Side-chain substitutions in a minibinder against a WXG100 family protein

The starting design is a 93-residue helical minibinder that lays its first helix along a largely helical target, a WXG100 family type VII secretion target from an unclassified Nocardioides. All structures and effects described here come from computation, and none from experiment.

Target sequence: MNIRIDPARITSGADAIASRAADMAVRRLAIERSVDSLLTGWRGDAAAAFEAQWQEWRADADRVIDGLAASTDALRCARDDLSSGDVSVGETQDRIRGRLG

Starting binder sequence: DDDFFDDFGDEEEREFEISLYKGLLKALFEAALKDGDLSKEEKEEIQEMKKRLDNMSPEQISSLFKLLEENPDMSMKDTAFLIMRKIEKMANQ

Modelled complex:
């Protein structure tokens, strides 16, 4: 698993994934408003069953969004590891995010 | 210069949205089966509609969800039959 990937491309990829996770979160909220509107008019055991399925989907959607955020973090960590050393031997001068960033 | 990262979010975002719509449409049908006084034939029709949802295009799924949103004053059962009839019309075109 020795992949030589430009750290700037990793950064761009992580940023793109983060942007899509944010867009998905906005979409989830908009759809939640639509579901809430529908549920205002529905009653009884059938409505409760529908709401239960919505709640399960909402939990799954949140897991996907959180997973994308975790992937973003993992990519940034991998970039940092590559920049600090074992693979990018000649470019260590540029690791000044270590000024700390 | 389209690599994996450039395409990731567009397809994932649309799949996310369509997956939600499909799930909620299936939940509507399941709710109607649970609480409806349905004939055996009506139950079989609704079960078939649930299967058809898996093979419908994103545009068809979005159209069905929009129809659901546009009819908030109907009972859940009547809403399920409205959606079912729309699916049948789409299949027969």
């Amino acid at each position: 698993m020795n992949i030589r990937i430009d750290p700037a491309r990793i950064t761009s990829g992580a940023d793109a994934i983060a942007s899509r996770a944010a867009d998905m979160a906005v979409r989830r909220l908009a759809i939640e408003r639509s579901v809430d509107s529908l549920l205002t008019g529905w009653r009884g055991d059938a409505a409760a069953a529908f709401e239960a399925q919505w709640q399960e989907w909402r939990a799954d959607a949140d897991r996907v969004i959180d997973g994308l955020a975790a992937s973003t973090d993992a990519l940034r960590c991998a970039r940092d590891d590559l920049s600090s050393g074992d693979v990018s031997v000649g470019e260590t001068q540029d690791r000044i995010r270590g000024r700390l960033g | 210069d389209d690599d994996f990262f450039d395409d990731f979010g567009d397809e994932e975002e649309r799949e996310f949205e369509i997956s939600l719509y499909k799930g909620l449409l299936k939940a509507l049908f399941e709710a109607a089966l649970k609480d409806g006084d349905l004939s055996k034939e009506e139950k079989e029709e609704i079960q078939e509609m649930k299967k058809r949802l898996d093979n419908m295009s994103p545009e068809q799924i979005s159209s069905l969800f929009k129809l659901l949103e546009e009819n908030p004053d109907m009972s859940m059962k009547d809403t399920a039959f409205l959606i079912m009839r729309k699916i049948e019309k789409m299949a027969n075109q």

Near its beginning, the binder's first helix pairs acidic residues with the target's R20 and R27. Further along, it crosses a hydrophobic surface formed by the target's I31, V35, F50, W54 and W57. The binder's third and fourth helices, and the loop between them, gather around the target's L38 and W42. Every substitution is made in the binder, and each variant is compared with the parent sequence, meaning the best design up to that point.

The first variant combines L20M and L28I. In the parent, L20 rests against the target's I31, W54 and W57, and L28 against its W42 and F50. Predicted binding goes down. The variant cannot be placed reliably on the target, so its contacts are unknown. Both substitutions stay hydrophobic, which suggests that shape matters at one or both sites.

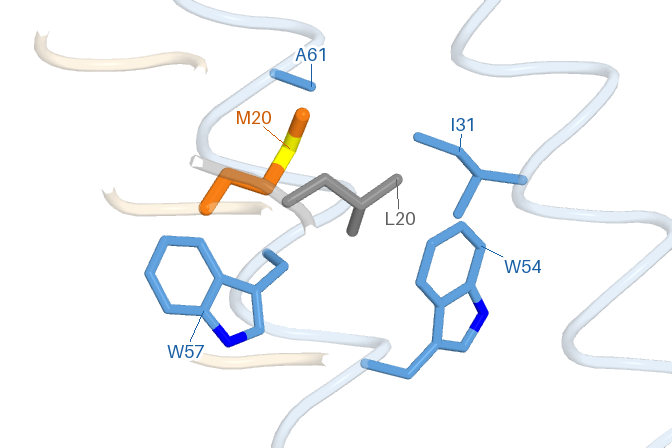
L20M beside the target's I31, W54, W57 and A61, with the old side chain in gray, the new one in orange and target residues in blue. Here and below, any dashes link polar atoms that lie close in one sampled model; a bond that most other predictions lack is treated as absent in the text.

Consider next E17K with L68P, where E17 forms a salt bridge to the target's R27 and the binder's L68 touches the target's L38 and W42. This pair is predicted to worsen binding greatly, and no dependable pose emerges. Lysine would face a like charge and proline could disrupt the third helix, so either may be responsible.

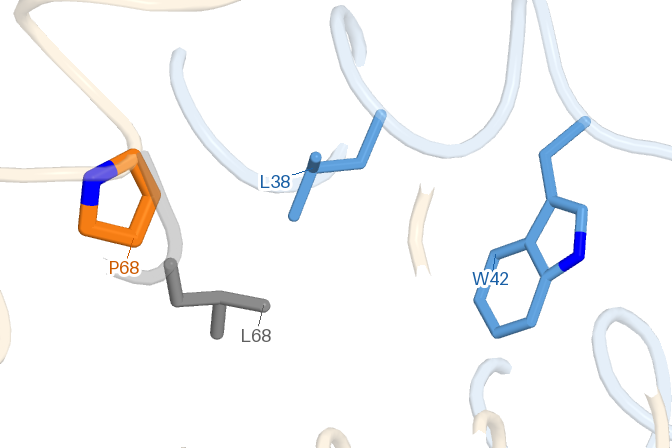
L68P beside the target's L38 and W42.

L20I and L68Y replace the leucine lying on the target's I31, W54 and W57 and the one lying on its L38 and W42. Once both are made, the binder is expected to hold the target far more loosely. Its placement is uncertain. Isoleucine branches closer to the backbone and tyrosine adds a bulky ring, and either could spoil a close fit.

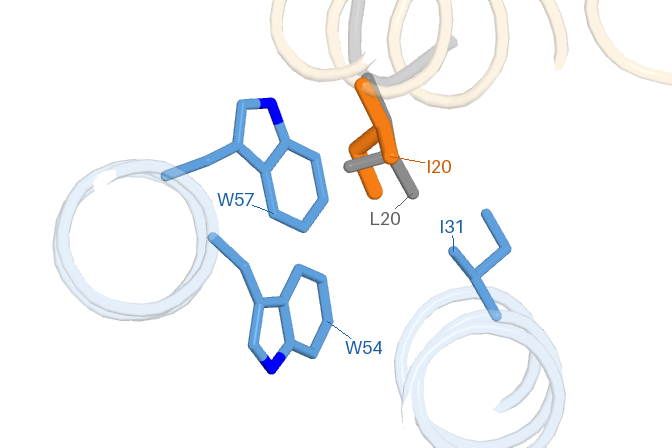
L20I, laid onto the parent's pose, with the target's I31, W54 and W57.

L28V alone shortens the side chain that meets the target's W42 and F50. Introducing it decreases the predicted affinity. There is no trustworthy structure to inspect, but valine plausibly fills the space beside these rings less well than leucine.

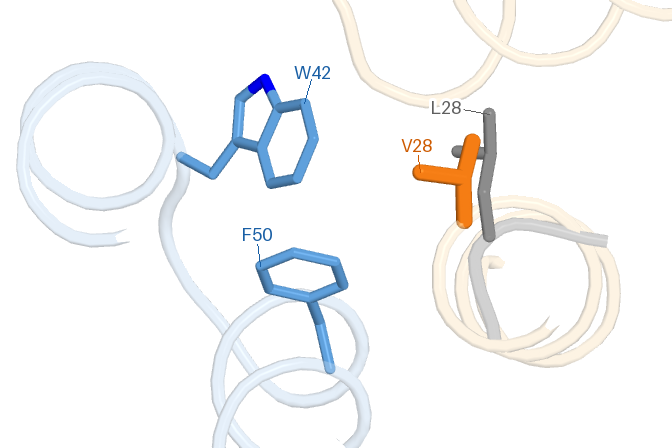
L28V beside the target's W42 and F50.

E17D changes the binder's salt-bridge partner for the target's R27. In the calculations, it weakens binding and leaves the pose unresolved. Because the charge is conserved, the extra methylene of glutamate seems to matter, for reach or for helix stability.

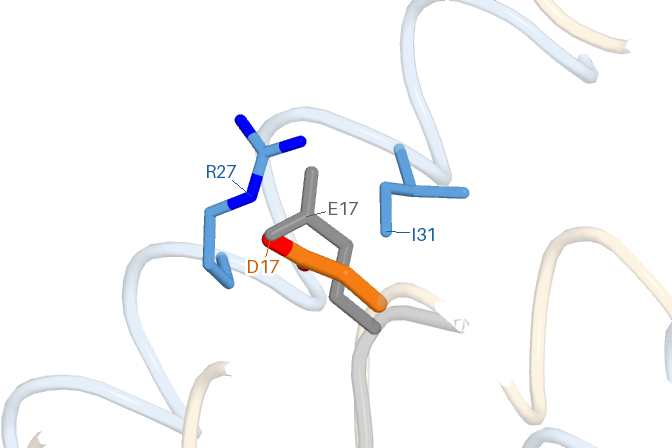
E17D, laid onto the parent's pose, with the target's R27 and I31.

F16Y and A31F come together. F16 sits among the target's M24, R28 and A61, while the binder's A31 touches the target's A46. For this variant, binding probably deteriorates sharply. No reliable complex is obtained. A buried hydroxyl at position 16 or a large ring in place of a methyl group at 31 could each explain the loss.

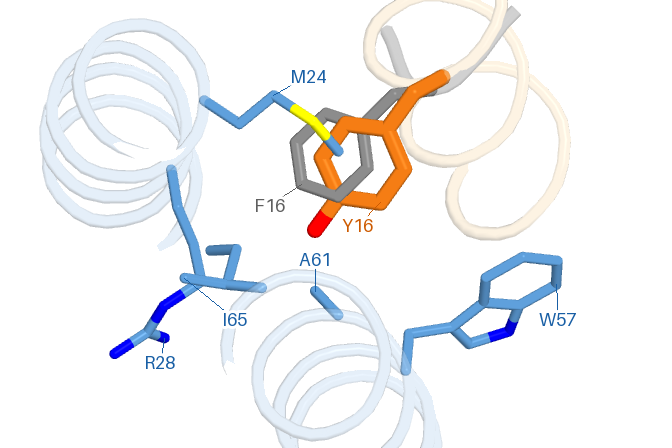
F16Y among the target's M24, R28, W57, A61 and I65.

The next variant carries F5R and A27V. F5 covers the target's G13, I17 and L75, and A27 lies against its F50 and Q53. Computed binding goes down, again without a settled pose. Arginine brings charge to a nonpolar patch, and valine may crowd a site that held only a methyl group.

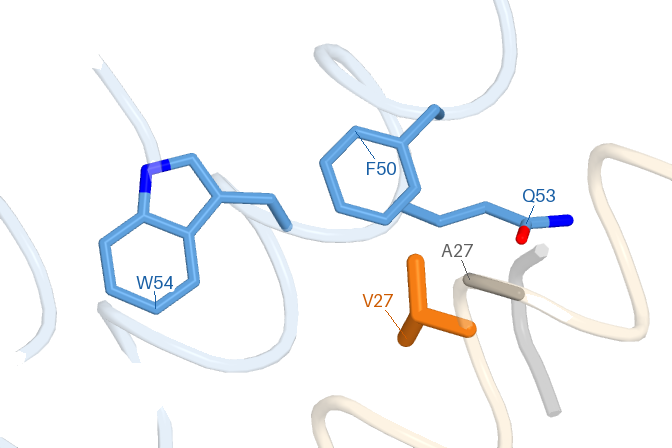
A27V beside the target's F50, Q53 and W54.

Consider L24V, which trims a leucine in contact with the target's V35, F50 and W54. It tends to improve modelled binding, and the variant becomes the parent sequence. Valine keeps all three partners, while the binder's F65 gains the target's I31 and its M76 loses the target's F50. The smaller side chain may let the two proteins settle together more comfortably.

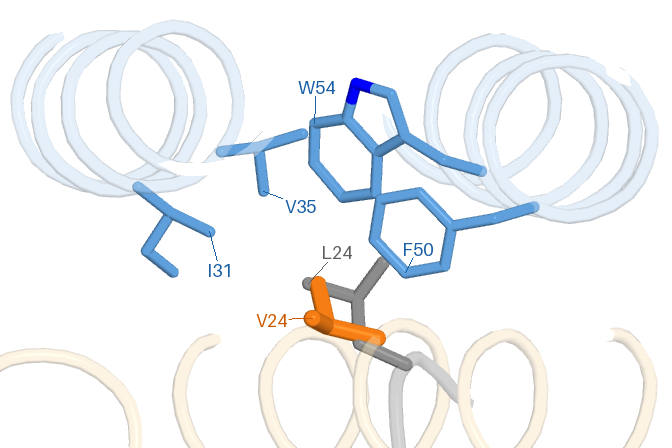
L24V among the target's I31, V35, F50 and W54.

L28I is now tested alone, in a parent whose L28 touches the target's W42. With isoleucine in place, the binder is predicted to bind more loosely. I28 reaches both W42 and F50 of the target, and the binder's Y21 gains a hydrogen bond to the target's R27. However, the binder's E13 loses a salt bridge to that arginine, and its E69 no longer nestles against the target's S34. Since valine also fares worse at position 28, branching next to the backbone appears to suit it poorly.

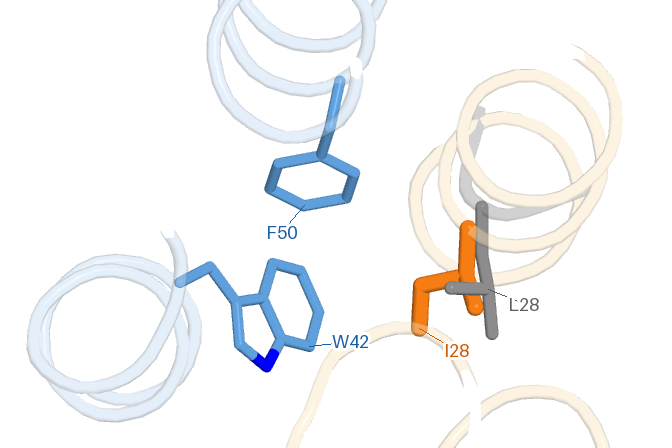
L28I beside the target's W42 and F50.

A27L and L68I alter the alanine facing the target's F50 and Q53 and the leucine on its L38. Introducing them lowers the computed affinity. L27 extends to the target's W54 and I68 keeps its partner, but the surrounding contacts are rearranged. The binder's V24, L28 and E69 lose, respectively, the target's F50, its W42 and a hydrogen bond to its S34. Gains elsewhere apparently do not compensate, perhaps because the larger residue at 27 displaces its neighbours, though L68I may also contribute.

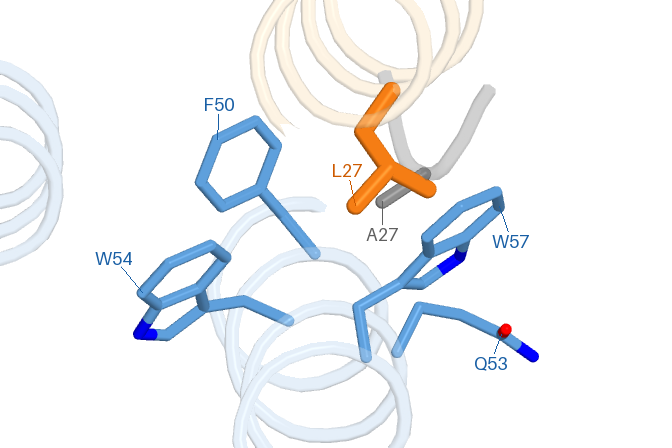
A27L beside the target's F50, Q53, W54 and W57.

A27P is paired with M74G. A27 touches the target's F50 and Q53, and M74, in a binder loop, makes a backbone hydrogen bond to the target's W42. The pair is predicted to weaken binding. The pose shifts, and although P27 keeps both neighbours, G74 lacks the hydrogen bond and only grazes the target's L38. The binder's L28 also parts from the target's W42. Proline may distort the helix, and glycine may loosen the loop.

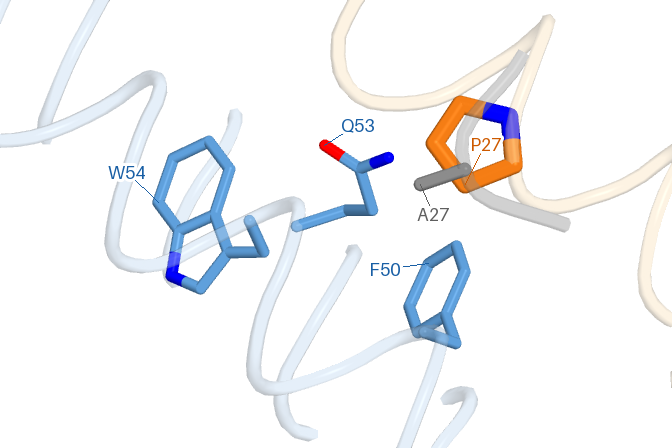
A27P beside the target's F50, Q53 and W54.

Another variant joins E13T to A27S. E13 contacts the target's M24 and forms salt bridges with its R20 and R27, but lies near its like-charged D23. A27 again faces the target's F50 and Q53. Binding probably improves, and both substitutions are carried forward. T13 gives up the salt bridges and rests against the target's D23. S27 keeps the contacts of alanine and adds the target's W54, including a hydrogen bond to its backbone, and the binder's L20 also comes against W54. Relief of charge repulsion and the new hydrogen bond are both plausible causes.

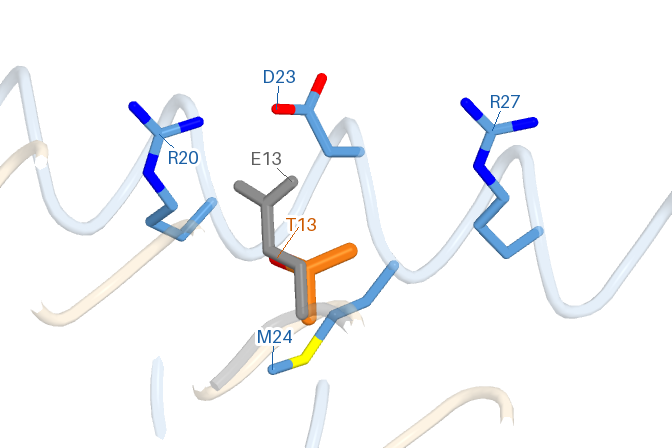
E13T among the target's R20, D23, M24 and R27.

S27A and M76I follow, replacing the serine that touches the target's F50, Q53 and W54 and the methionine on its W42 and A46. Predicted binding stays about where it is, and the parent is retained. A27 loses the target's W54 and the hydrogen bond, while I76 adds the target's A47. The two effects may cancel, or both may be small.

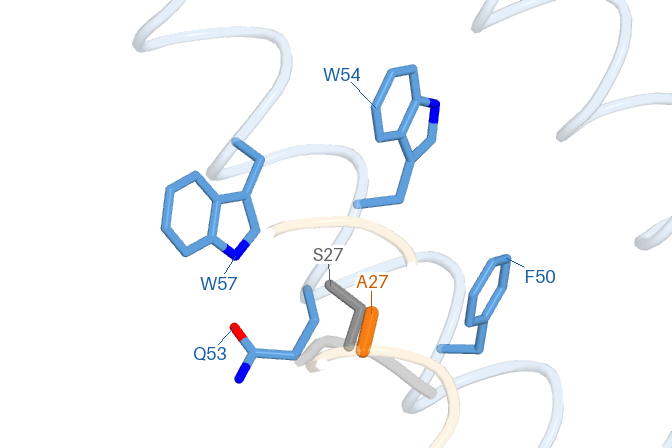
S27A beside the target's F50, Q53, W54 and W57.

Consider M76I with A31G instead, where M76 touches the target's W42 and A46 and the binder's A31 now leans on the target's F50. This combination tends to improve computed binding and becomes the parent sequence. I76 again adds the target's A47, and G31 only brushes its A46, A49 and F50. Removing a methyl group may make room for a snugger fit of the isoleucine, although neither substitution is tested alone.

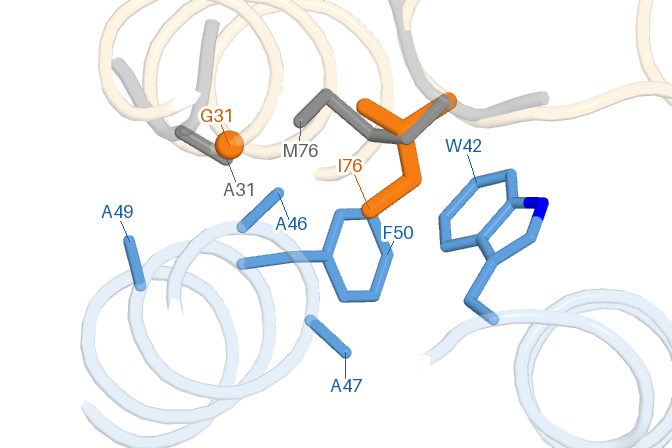
M76I and A31G with the target's W42, A46, A47, A49 and F50.

E12Q and E17D change two glutamates that lie along target arginines and form salt bridges with them, E12 with R20 and E17 with R27. Once these are substituted, the modelled binder holds the target more loosely. Q12 loses the target's R20 and has only glancing contact with its M24 and L68. D17 keeps its salt bridge but no longer lies along the arginine, and the binder's I76 loses the target's A47. Both charge and length may count here, in keeping with the earlier result for E17D alone.

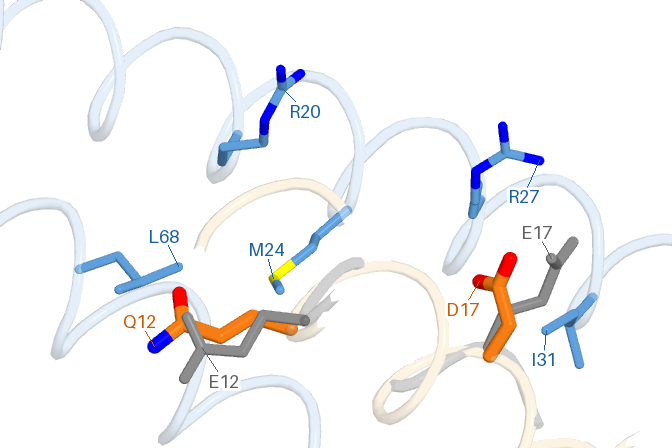
E12Q and E17D with the target's R20, M24, R27, I31 and L68.

E70R reverses the charge of a third-helix residue that has no lasting contact with the target. Introducing it leaves the predicted affinity about the same, and the parent stands. R70 likewise stays clear of the target, which probably explains the tolerance, although the binder's I76 loses the target's A47.

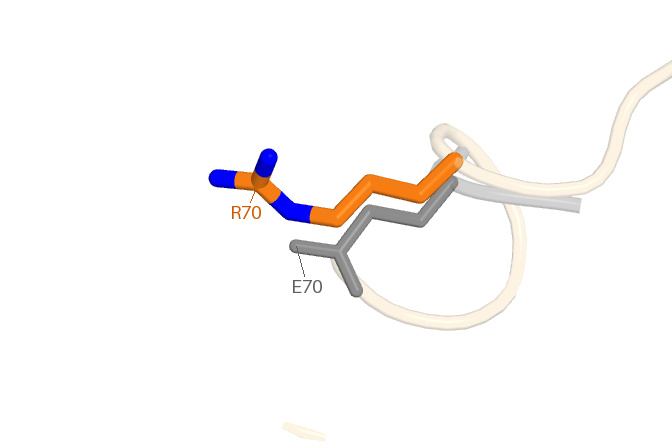
E70R, with no target residue near enough to be drawn.

S27A is then combined with L68F. S27 touches the target's F50, Q53 and W54 and hydrogen-bonds to the backbone of the last, while the binder's L68 rests on the target's L38. In the calculations, the pair weakens binding severely. A27 keeps all three neighbours without the hydrogen bond, F68 still meets the target's L38, and the binder's L28 loses the target's W42. Because S27A was tolerated alongside M76I, the bulkier phenylalanine is the likelier cause, but it is not isolated.

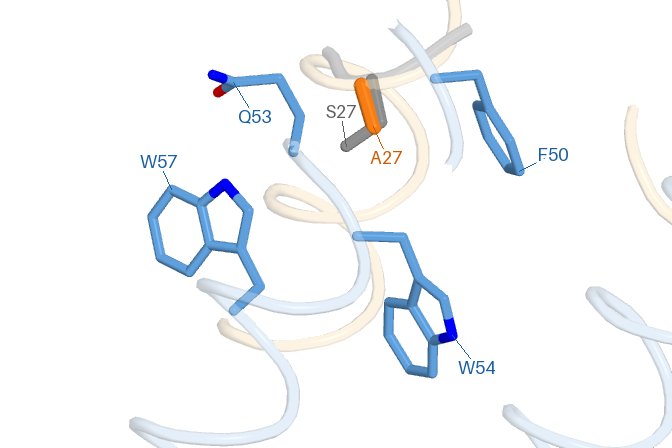
S27A with the target's F50, Q53, W54 and W57.

The best design overall carries E13T, L24V, A27S, A31G and M76I. It is predicted to bind far better than the starting design, and its interface is modelled with confidence.

Final binder sequence: DDDFFDDFGDEETREFEISLYKGVLKSLFEGALKDGDLSKEEKEEIQEMKKRLDNMSPEQISSLFKLLEENPDMSIKDTAFLIMRKIEKMANQ

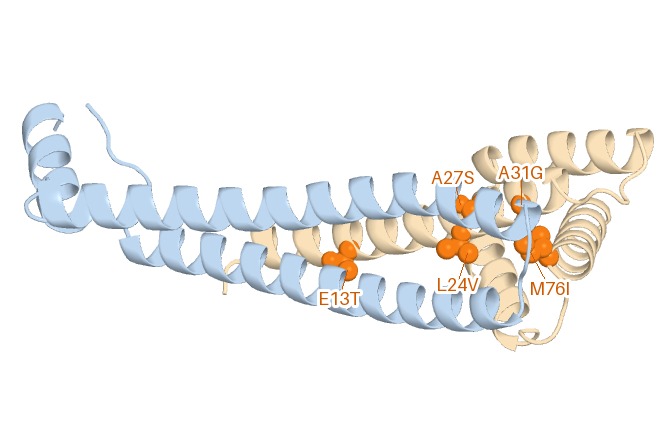
The final complex, with the target in pale blue, the binder in pale orange and the side chains that differ from the start as orange spheres.

Against this target, the predictions favor a closely fitted hydrophobic core with modest side chains. Binder position 24 prefers valine to leucine against the target's V35, F50 and W54, whereas position 28 prefers leucine to valine or isoleucine beside the target's W42 and F50. Small residues suit the stretch passing the target's F50, with serine or alanine at binder position 27 and glycine at 31, the latter alongside isoleucine at 76. The binder's F16, L20 and L68, and the backbone hydrogen bond from its M74 to the target's W42, are best kept, although their replacements were tested only in pairs.

At the charged end, the predictions favor glutamate at binder positions 12 and 17, facing the target's R20 and R27, and neutral threonine at 13, beside the target's D23. They argue against shortening the acid at 17 and, less certainly, against proline in the contacting helices, larger side chains at 27 and 31, and aromatic rings at 68.